The target is a toxin from Pseudomonadota.

Target sequence: MKGYVLSKAAVADLDDIWDYTFDNWGQEQADRYVNDIRKACEALGLGQRSGRPIDDIWPGLFKLAINSHFLFYRALEDGRAGIVRILHKRMNVEARLGDTPLH

Starting binder sequence: SEEILELLEKELEKAGSDREAAEEALENIIQSLMSSPGMSKDERESVVDYFERARRSFRSTTDPAQRRVIVRRFLRLLRFFQ

The predicted pose of the binder on its target:
């Protein structure tokens, strides 16, 4: 049904994003921010949006900017978007991706 | 199955800070999601891992206001699995 699958690491990233946003701007902003991320994930799976390939860092991986974060994803064999990580734009992306299982 | 998940979400909101009721509602939602057709092993593991972390956080929190925050976070992220 949905056009995307979250990795365990991406779920943990969302949890952290909600907590950080809640602590700084409250419940309404946290809910809105996470819902915007969900909409972006769905749009990737529906082919309505496309990220930029980052094959020079990680073959087969794409990134899409959403607010202050990047969605890192890959195409799955069944056509869905596999969401690998959701990282703040100021984070050390290579270090974080290096520790992330793709399957 | 979306109607069932919506009812379970309402039960979780109604339970609010009541620890035992909230934990039961969390377990019911987990079981409903785990029964979803087409869910891969990796997806099931991600769901279980997240909800077990949410349950532990809920058990360790004694402040009713913080328990309501945990419930709200759970409900927001639940939409990612539907």
């Amino acid at each position: 049904m949905k056009g995307y699958v979250l990795s365990k690491a991406a779920v943990a990233d969302l949890d952290d994003i909600w907590d950080y946003t809640f602590d700084n701007w409250g419940q309404e902003q946290a809910d809105r921010y996470v819902n915007d991320i969900r909409k972006a994930c769905e749009a990737l799976g529906l082919g309505q949006r496309s990220g930029r390939p980052i094959d020079d860092i990680w073959p087969g991986l794409f990134k899409l900017a959403i607010n202050s974060h990047f969605l890192f994803y890959r195409a799955l064999e069944d056509g869905r978007a596999g969401i690998v990580r959701i990282l703040h734009k100021r984070m050390n992306v290579e270090a974080r991706l290096g520790d992330t299982p793709l399957h | 199955s979306e109607e069932i998940l919506e009812l379970l979400e309402k039960e979780l909101e109604k339970a609010g800070s009541d620890r035992e009721a909230a934990e039961e509602a969390l377990e019911n939602i987990i079981q409903s999601l785990m029964s979803s057709p087409g869910m891969s092993k990796d997806e099931r593991e991600s769901v279980v891992d997240y909800f077990e972390r949410a349950r532990r956080s809920f058990r360790s929190t004694t402040d009713p206001a913080q328990r309501r925050v945990i419930v709200r976070r759970f409900l927001r992220l639940l939409r990612f699995f539907q």

All structures and binding effects described here are predicted by computation, and none is measured in a laboratory.

## Candidate 1

The binder substitution p.Phe81Trp is predicted to diminish binding sharply. Phe81, in binder helix 4, rests against target Val11, whereas the tryptophan variant cannot be placed reliably on the target. The larger indole ring may not fit this hydrophobic contact.

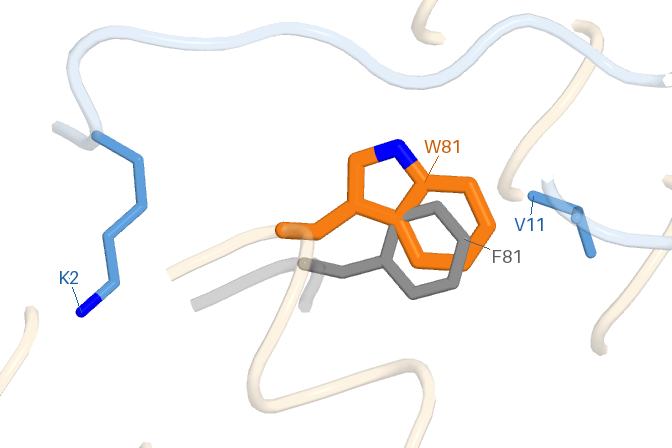
The p.Phe81Trp site with target Lys2 and Val11, showing the old side chain in gray, the new one in orange and target residues in blue. In every panel, a dashed line is a polar contact in that particular model; the text follows the consensus of the predictions, so the two can differ.

## Candidate 2

With p.Val69Thr, predicted affinity is essentially unchanged, and the starting design remains the current lead. Threonine resembles valine in size and branching, and it keeps the helix 4 contacts with target Trp18 and Phe22. Binder Arg72 also gains a salt bridge to target Asp31, without evident benefit.

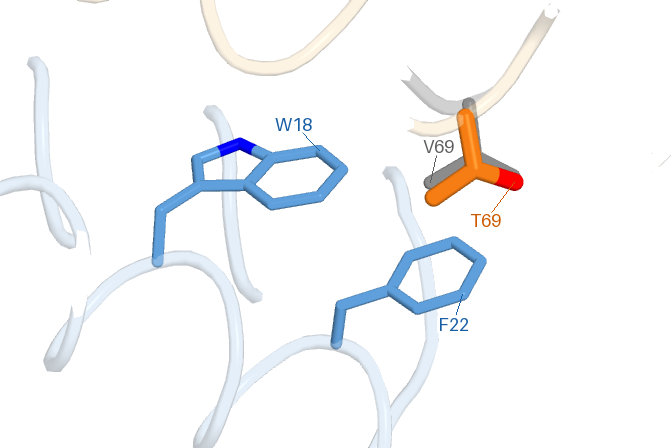
The p.Val69Thr site with target Trp18 and Phe22.

## Candidate 3

The charge reversal p.Arg53Glu scores about level with the current lead and is not retained. Arg53, in binder helix 3, forms a salt bridge with target Asp15, while glutamate finds no stable partner. Elsewhere, binder Glu43 loses its salt bridge to target Arg80, and binder Ser46 leaves target Lys8. New hydrogen bonds, from binder Gly38 to target Arg80 and from binder Glu43 to the target Leu6 backbone, may compensate.

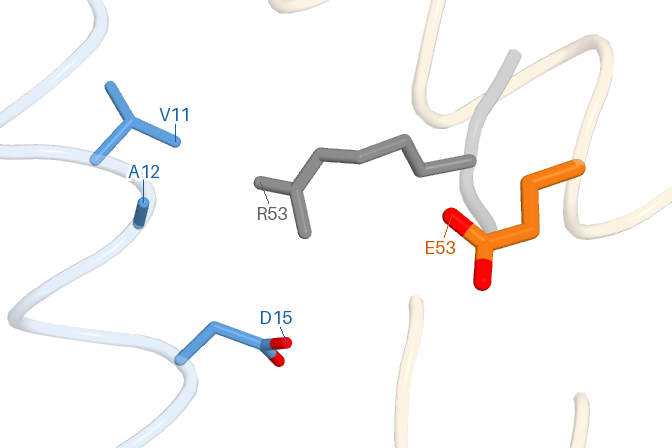
The p.Arg53Glu site with target Val11, Ala12 and Asp15.

## Candidate 4

A large reduction in affinity is expected from p.Glu43Trp. In binder helix 3, Glu43 lies against target Val5 and pairs with target Arg80, both in strands. Tryptophan removes the charge and adds bulk, and the resulting complex is too uncertain for its contacts to be read.

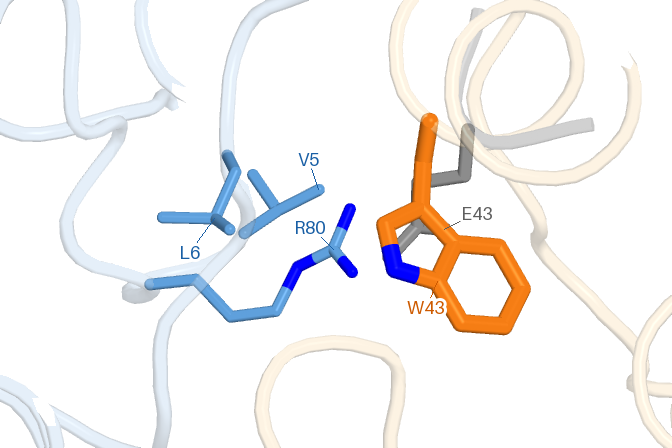
The p.Glu43Trp site with target Val5, Leu6 and Arg80.

## Candidate 5

The substitution p.Arg72Gln is expected to enhance affinity, and this candidate becomes the current lead. Like arginine, the glutamine in binder helix 4 contacts target Trp18 and Gln27, but it also forms a hydrogen bond to Gln27. Its shorter, neutral side chain ends in an amide that can both donate and accept hydrogen bonds, plausibly a good match for the target's own amide.

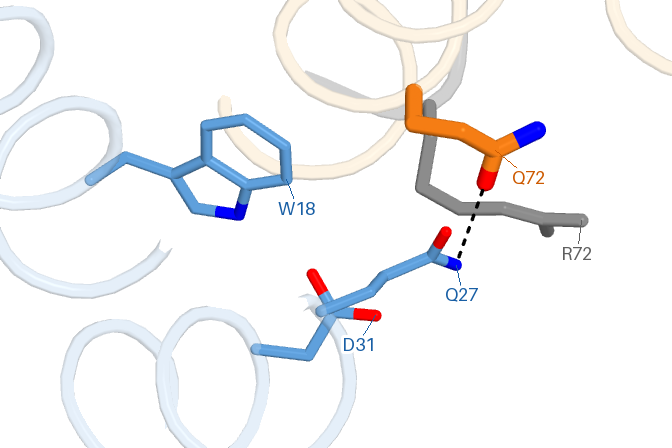
The p.Arg72Gln site with target Trp18, Gln27 and Asp31.

## Candidate 6

The p.Glu43Val variant is predicted to bind far more weakly than the current lead, and it has no dependable modelled arrangement. Valine cannot replace the salt bridge from binder Glu43 to target Arg80. Since this small hydrophobic residue also fares poorly, bulk alone is unlikely to explain the tryptophan result.

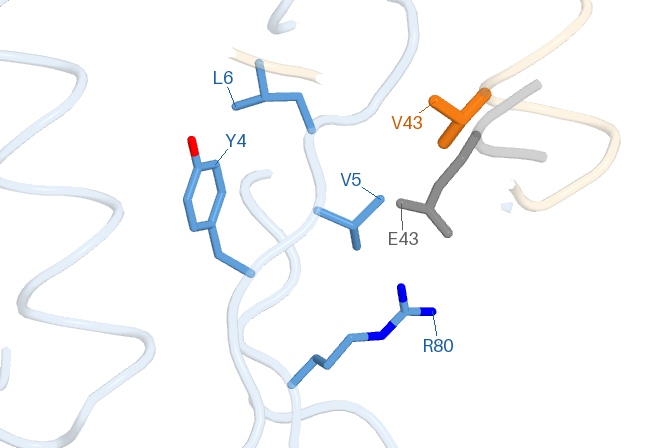
The p.Glu43Val site with target Tyr4, Val5, Leu6 and Arg80.

## Candidate 7

Introducing p.Arg73Tyr is predicted to diminish binding greatly. From binder helix 4, Arg73 lies against target Trp18 and forms salt bridges with target Asp15 and Asp19. Neutral tyrosine can make neither bridge, which probably helps explain why no convincing complex emerges.

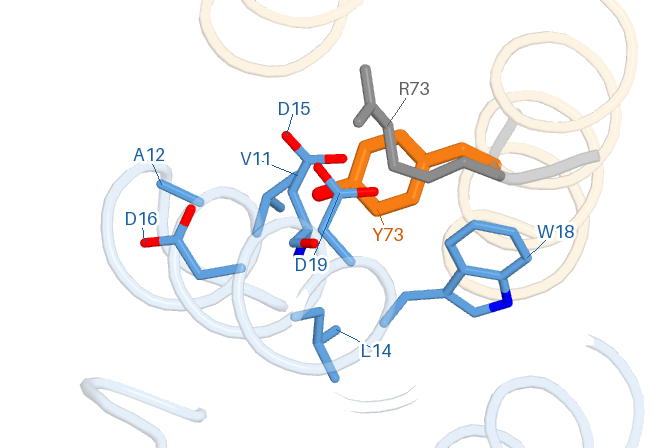
The p.Arg73Tyr variant overlaid on the earlier design's pose, with target residues including Asp15, Trp18 and Asp19.

## Candidate 8

The p.Asp42Asn candidate scores below the current lead. Asp42, in binder helix 3, only grazes target His103, and asparagine makes no lasting contact with the target. So marginal a contact does not explain the decline.

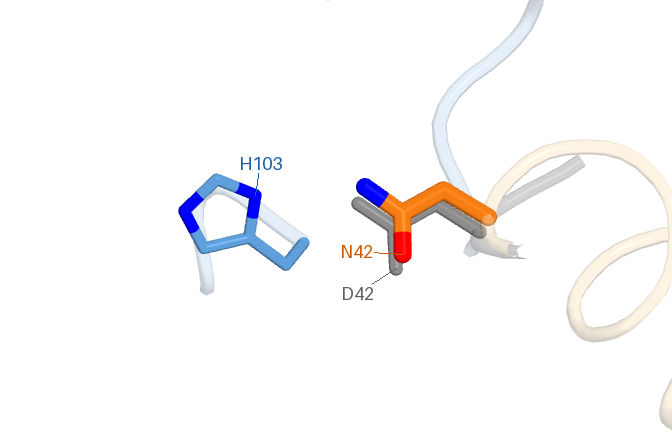
The p.Asp42Asn site with target His103.

## Candidate 9

Predicted binding falls steeply with p.Asp49Pro. Binder Asp49 sits against target Lys8, while the proline variant's position on the target is unresolved. Proline removes a negative charge near that lysine and lacks the backbone NH used in helical hydrogen bonding, so it may also distort binder helix 3.

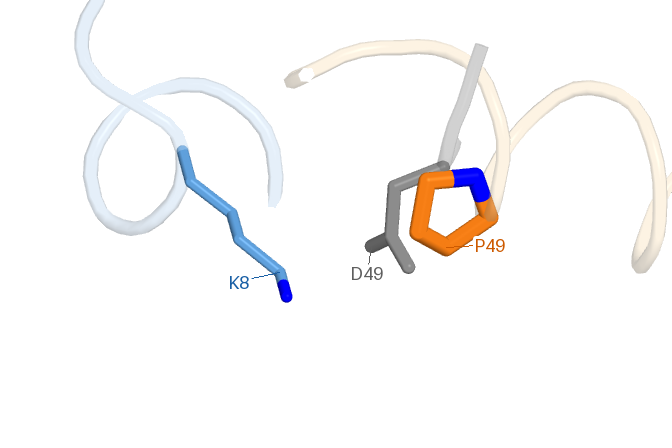
The p.Asp49Pro site with target Lys8.

## Candidate 10

The substitution p.Ser46Glu is expected to reduce affinity severely and yields no trustworthy binding geometry. Ser46, in binder helix 3, touches target Lys8 and forms a hydrogen bond to its backbone. Although glutamate complements lysine in charge, it is probably too long for this close approach to the main chain.

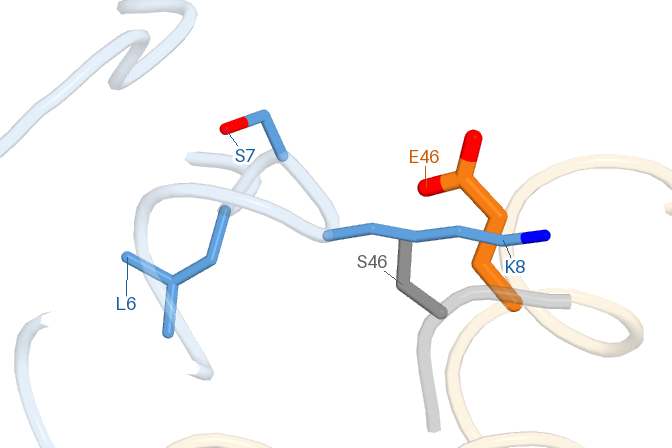
The p.Ser46Glu site with target Leu6, Ser7 and Lys8.

## Candidate 11

The p.Glu43Asp variant scores far below the current lead, and its placement on the target is uncertain. Aspartate preserves the charge but is one methylene shorter. Taken with the tryptophan and valine results, this suggests that binder position 43 needs both charge and length to lie along target Val5 and reach target Arg80.

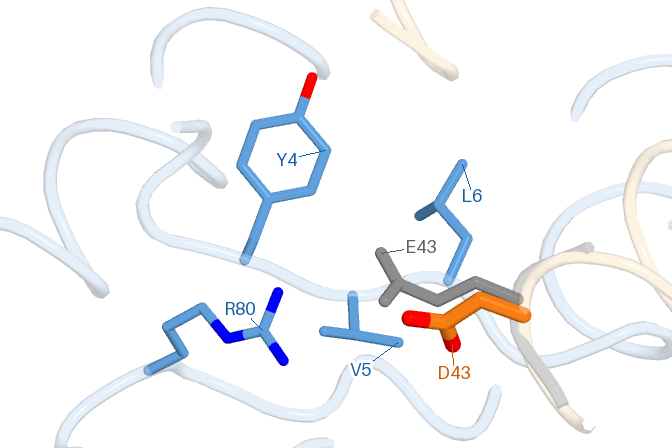
The p.Glu43Asp variant overlaid on the earlier design's pose, with target Tyr4, Val5, Leu6 and Arg80.

## Candidate 12

With p.Val69Leu, the binder is predicted to bind more weakly. Valine touches both target Trp18 and Phe22, but leucine keeps only Phe22. Binder Gln72 also loses contact with target Trp18, binder Arg73 stops packing against target Asp19, and the salt bridge from binder Glu43 to target Arg80 disappears. Given that threonine is tolerated, compact shape appears to matter more here than hydrophobicity.

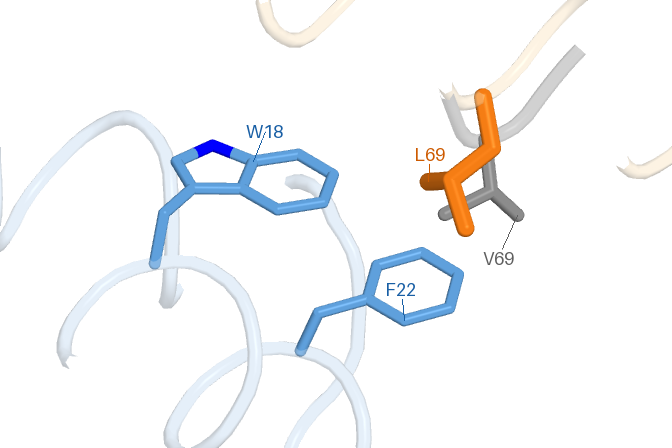
The p.Val69Leu site with target Trp18 and Phe22.

## Candidate 13

Lower affinity is expected for p.Arg53Val. In the current lead, binder Arg53 merely brushes target Ala12, and valine holds no consistent contact. Binder Glu43 loses its salt bridge to target Arg80, which gains a hydrogen bond to the binder Gly38 backbone. The same exchange accompanies the neutral result for glutamate at position 53, so it does not account for the decline. Valine's lower helix propensity may contribute.

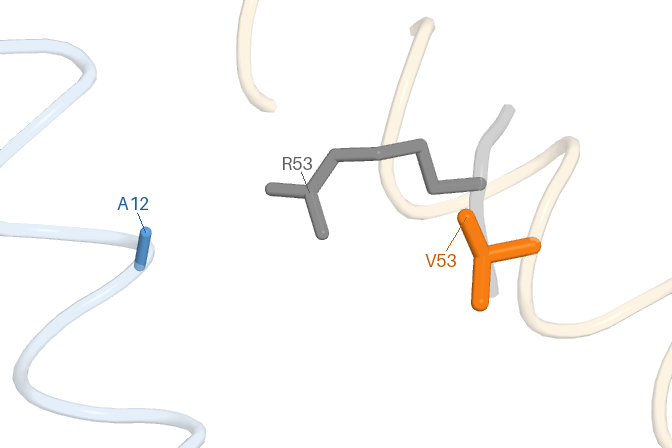
The p.Arg53Val site with target Ala12.

## Candidate 14

The substitution p.Arg76Met is predicted to boost binding and joins Gln72 in the current lead. Arg76, in binder helix 4, contacts target Trp18, Asp31 and Val34, forming a salt bridge with Asp31. Methionine gives up the bridge, keeps the packing and also reaches target Asn35. A flexible, nonpolar chain beside the tryptophan and valine appears to be worth more than the charge pair.

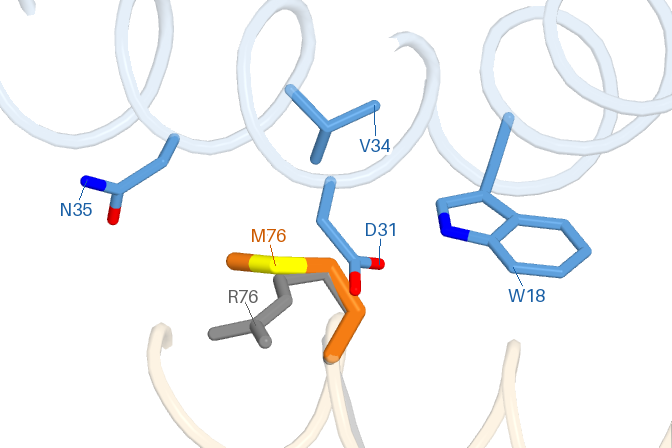
The p.Arg76Met site with target Trp18, Asp31, Val34 and Asn35.

## Candidate 15

At the same position, p.Met76His is expected to reduce affinity. Histidine still touches target Asp31 and Val34 and adds a hydrogen bond to the Asp31 backbone, but it loses target Trp18 and Asn35. Binder Tyr50 also loses a hydrogen bond to target Asp15. The rigid, polar ring seems to cover this surface less well than methionine, which is retained.

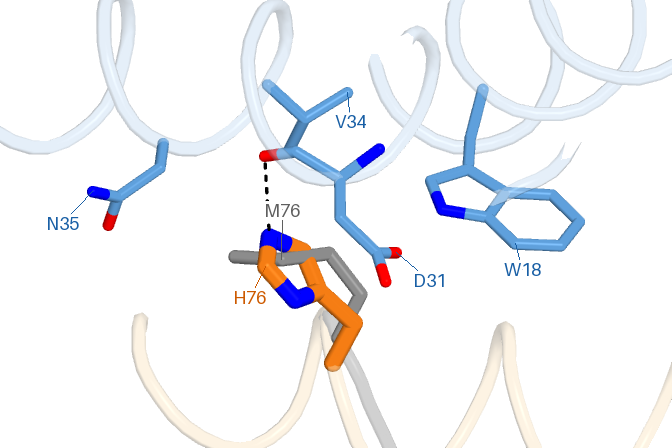
The p.Met76His site with target Trp18, Asp31, Val34 and Asn35.

## Candidate 16

The p.Asp49Glu candidate is predicted to bind more tightly and becomes the current lead. The longer side chain in binder helix 3 keeps its contact with target Lys8 and extends to target Val11. Binder Arg53 now lies against target Asp15 and forms a salt bridge with target Asp16. In exchange, binder Tyr50 and Phe81 lose contact with target Val11, and Tyr50 loses its hydrogen bond to target Asp15. The benefit may come from both the added reach and this rearrangement.

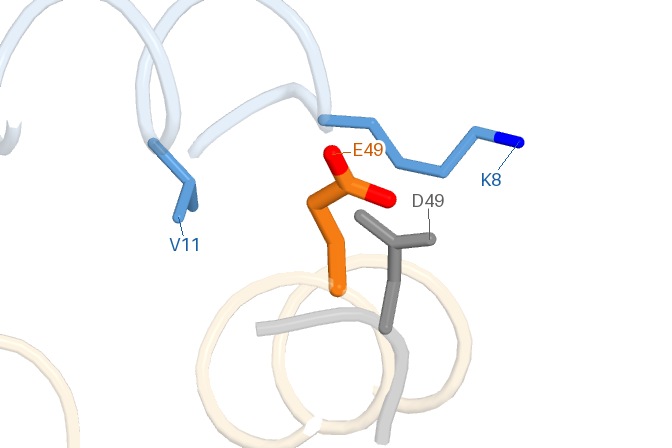
The p.Asp49Glu site with target Lys8 and Val11.

## Final design and target preferences

The best design overall carries p.Asp49Glu + p.Arg72Gln + p.Arg76Met. It scores far above the starting design, and its interface is predicted with confidence.

Final binder sequence: SEEILELLEKELEKAGSDREAAEEALENIIQSLMSSPGMSKDERESVVEYFERARRSFRSTTDPAQRRVIVQRFLMLLRFFQ

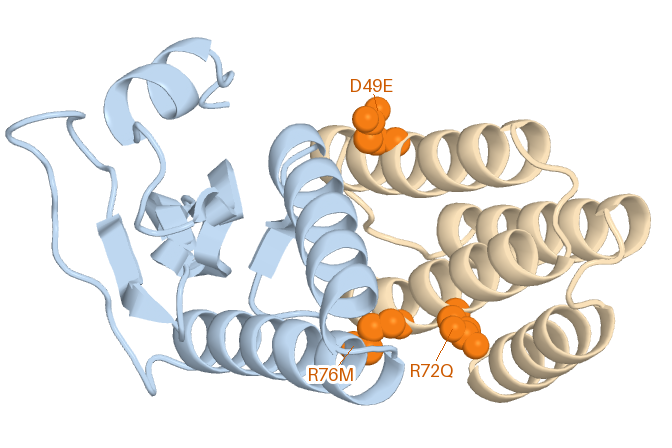
The final complex, with the target in pale blue, the binder in pale orange and the side chains that differ from the start as orange spheres.

On binder helix 4, the predictions favor nonpolar packing combined with well-placed polar groups. Around target Trp18, they favor compact valine or threonine at position 69, glutamine at 72 to pair with target Gln27, and flexible methionine at 76. Arginine at 73 suits the acidic target residues Asp15 and Asp19, and phenylalanine is preferred to tryptophan at 81. Binder Leu77 contacts target Leu14 and Asp15, while binder Phe80 sits among target Tyr4, Leu6, Leu14, Val34, Ile37 and Arg38, although neither position is tested by substitution.

On binder helix 3, side-chain length appears as important as charge. The predictions favor glutamate at 43 for target Val5 and Arg80, a small serine at 46 near the target backbone, and glutamate at 49 across target Lys8 and Val11. Binder Arg53 pairs with target Asp15 and Asp16 in the final design, though an earlier design tolerates its charge reversal.

The predictions weigh most heavily against replacing binder Glu43 or Arg73, enlarging Ser46 or Phe81, and placing proline at 49. Less strongly, they disfavor asparagine at 42, valine at 53, leucine at 69 and histidine at 76.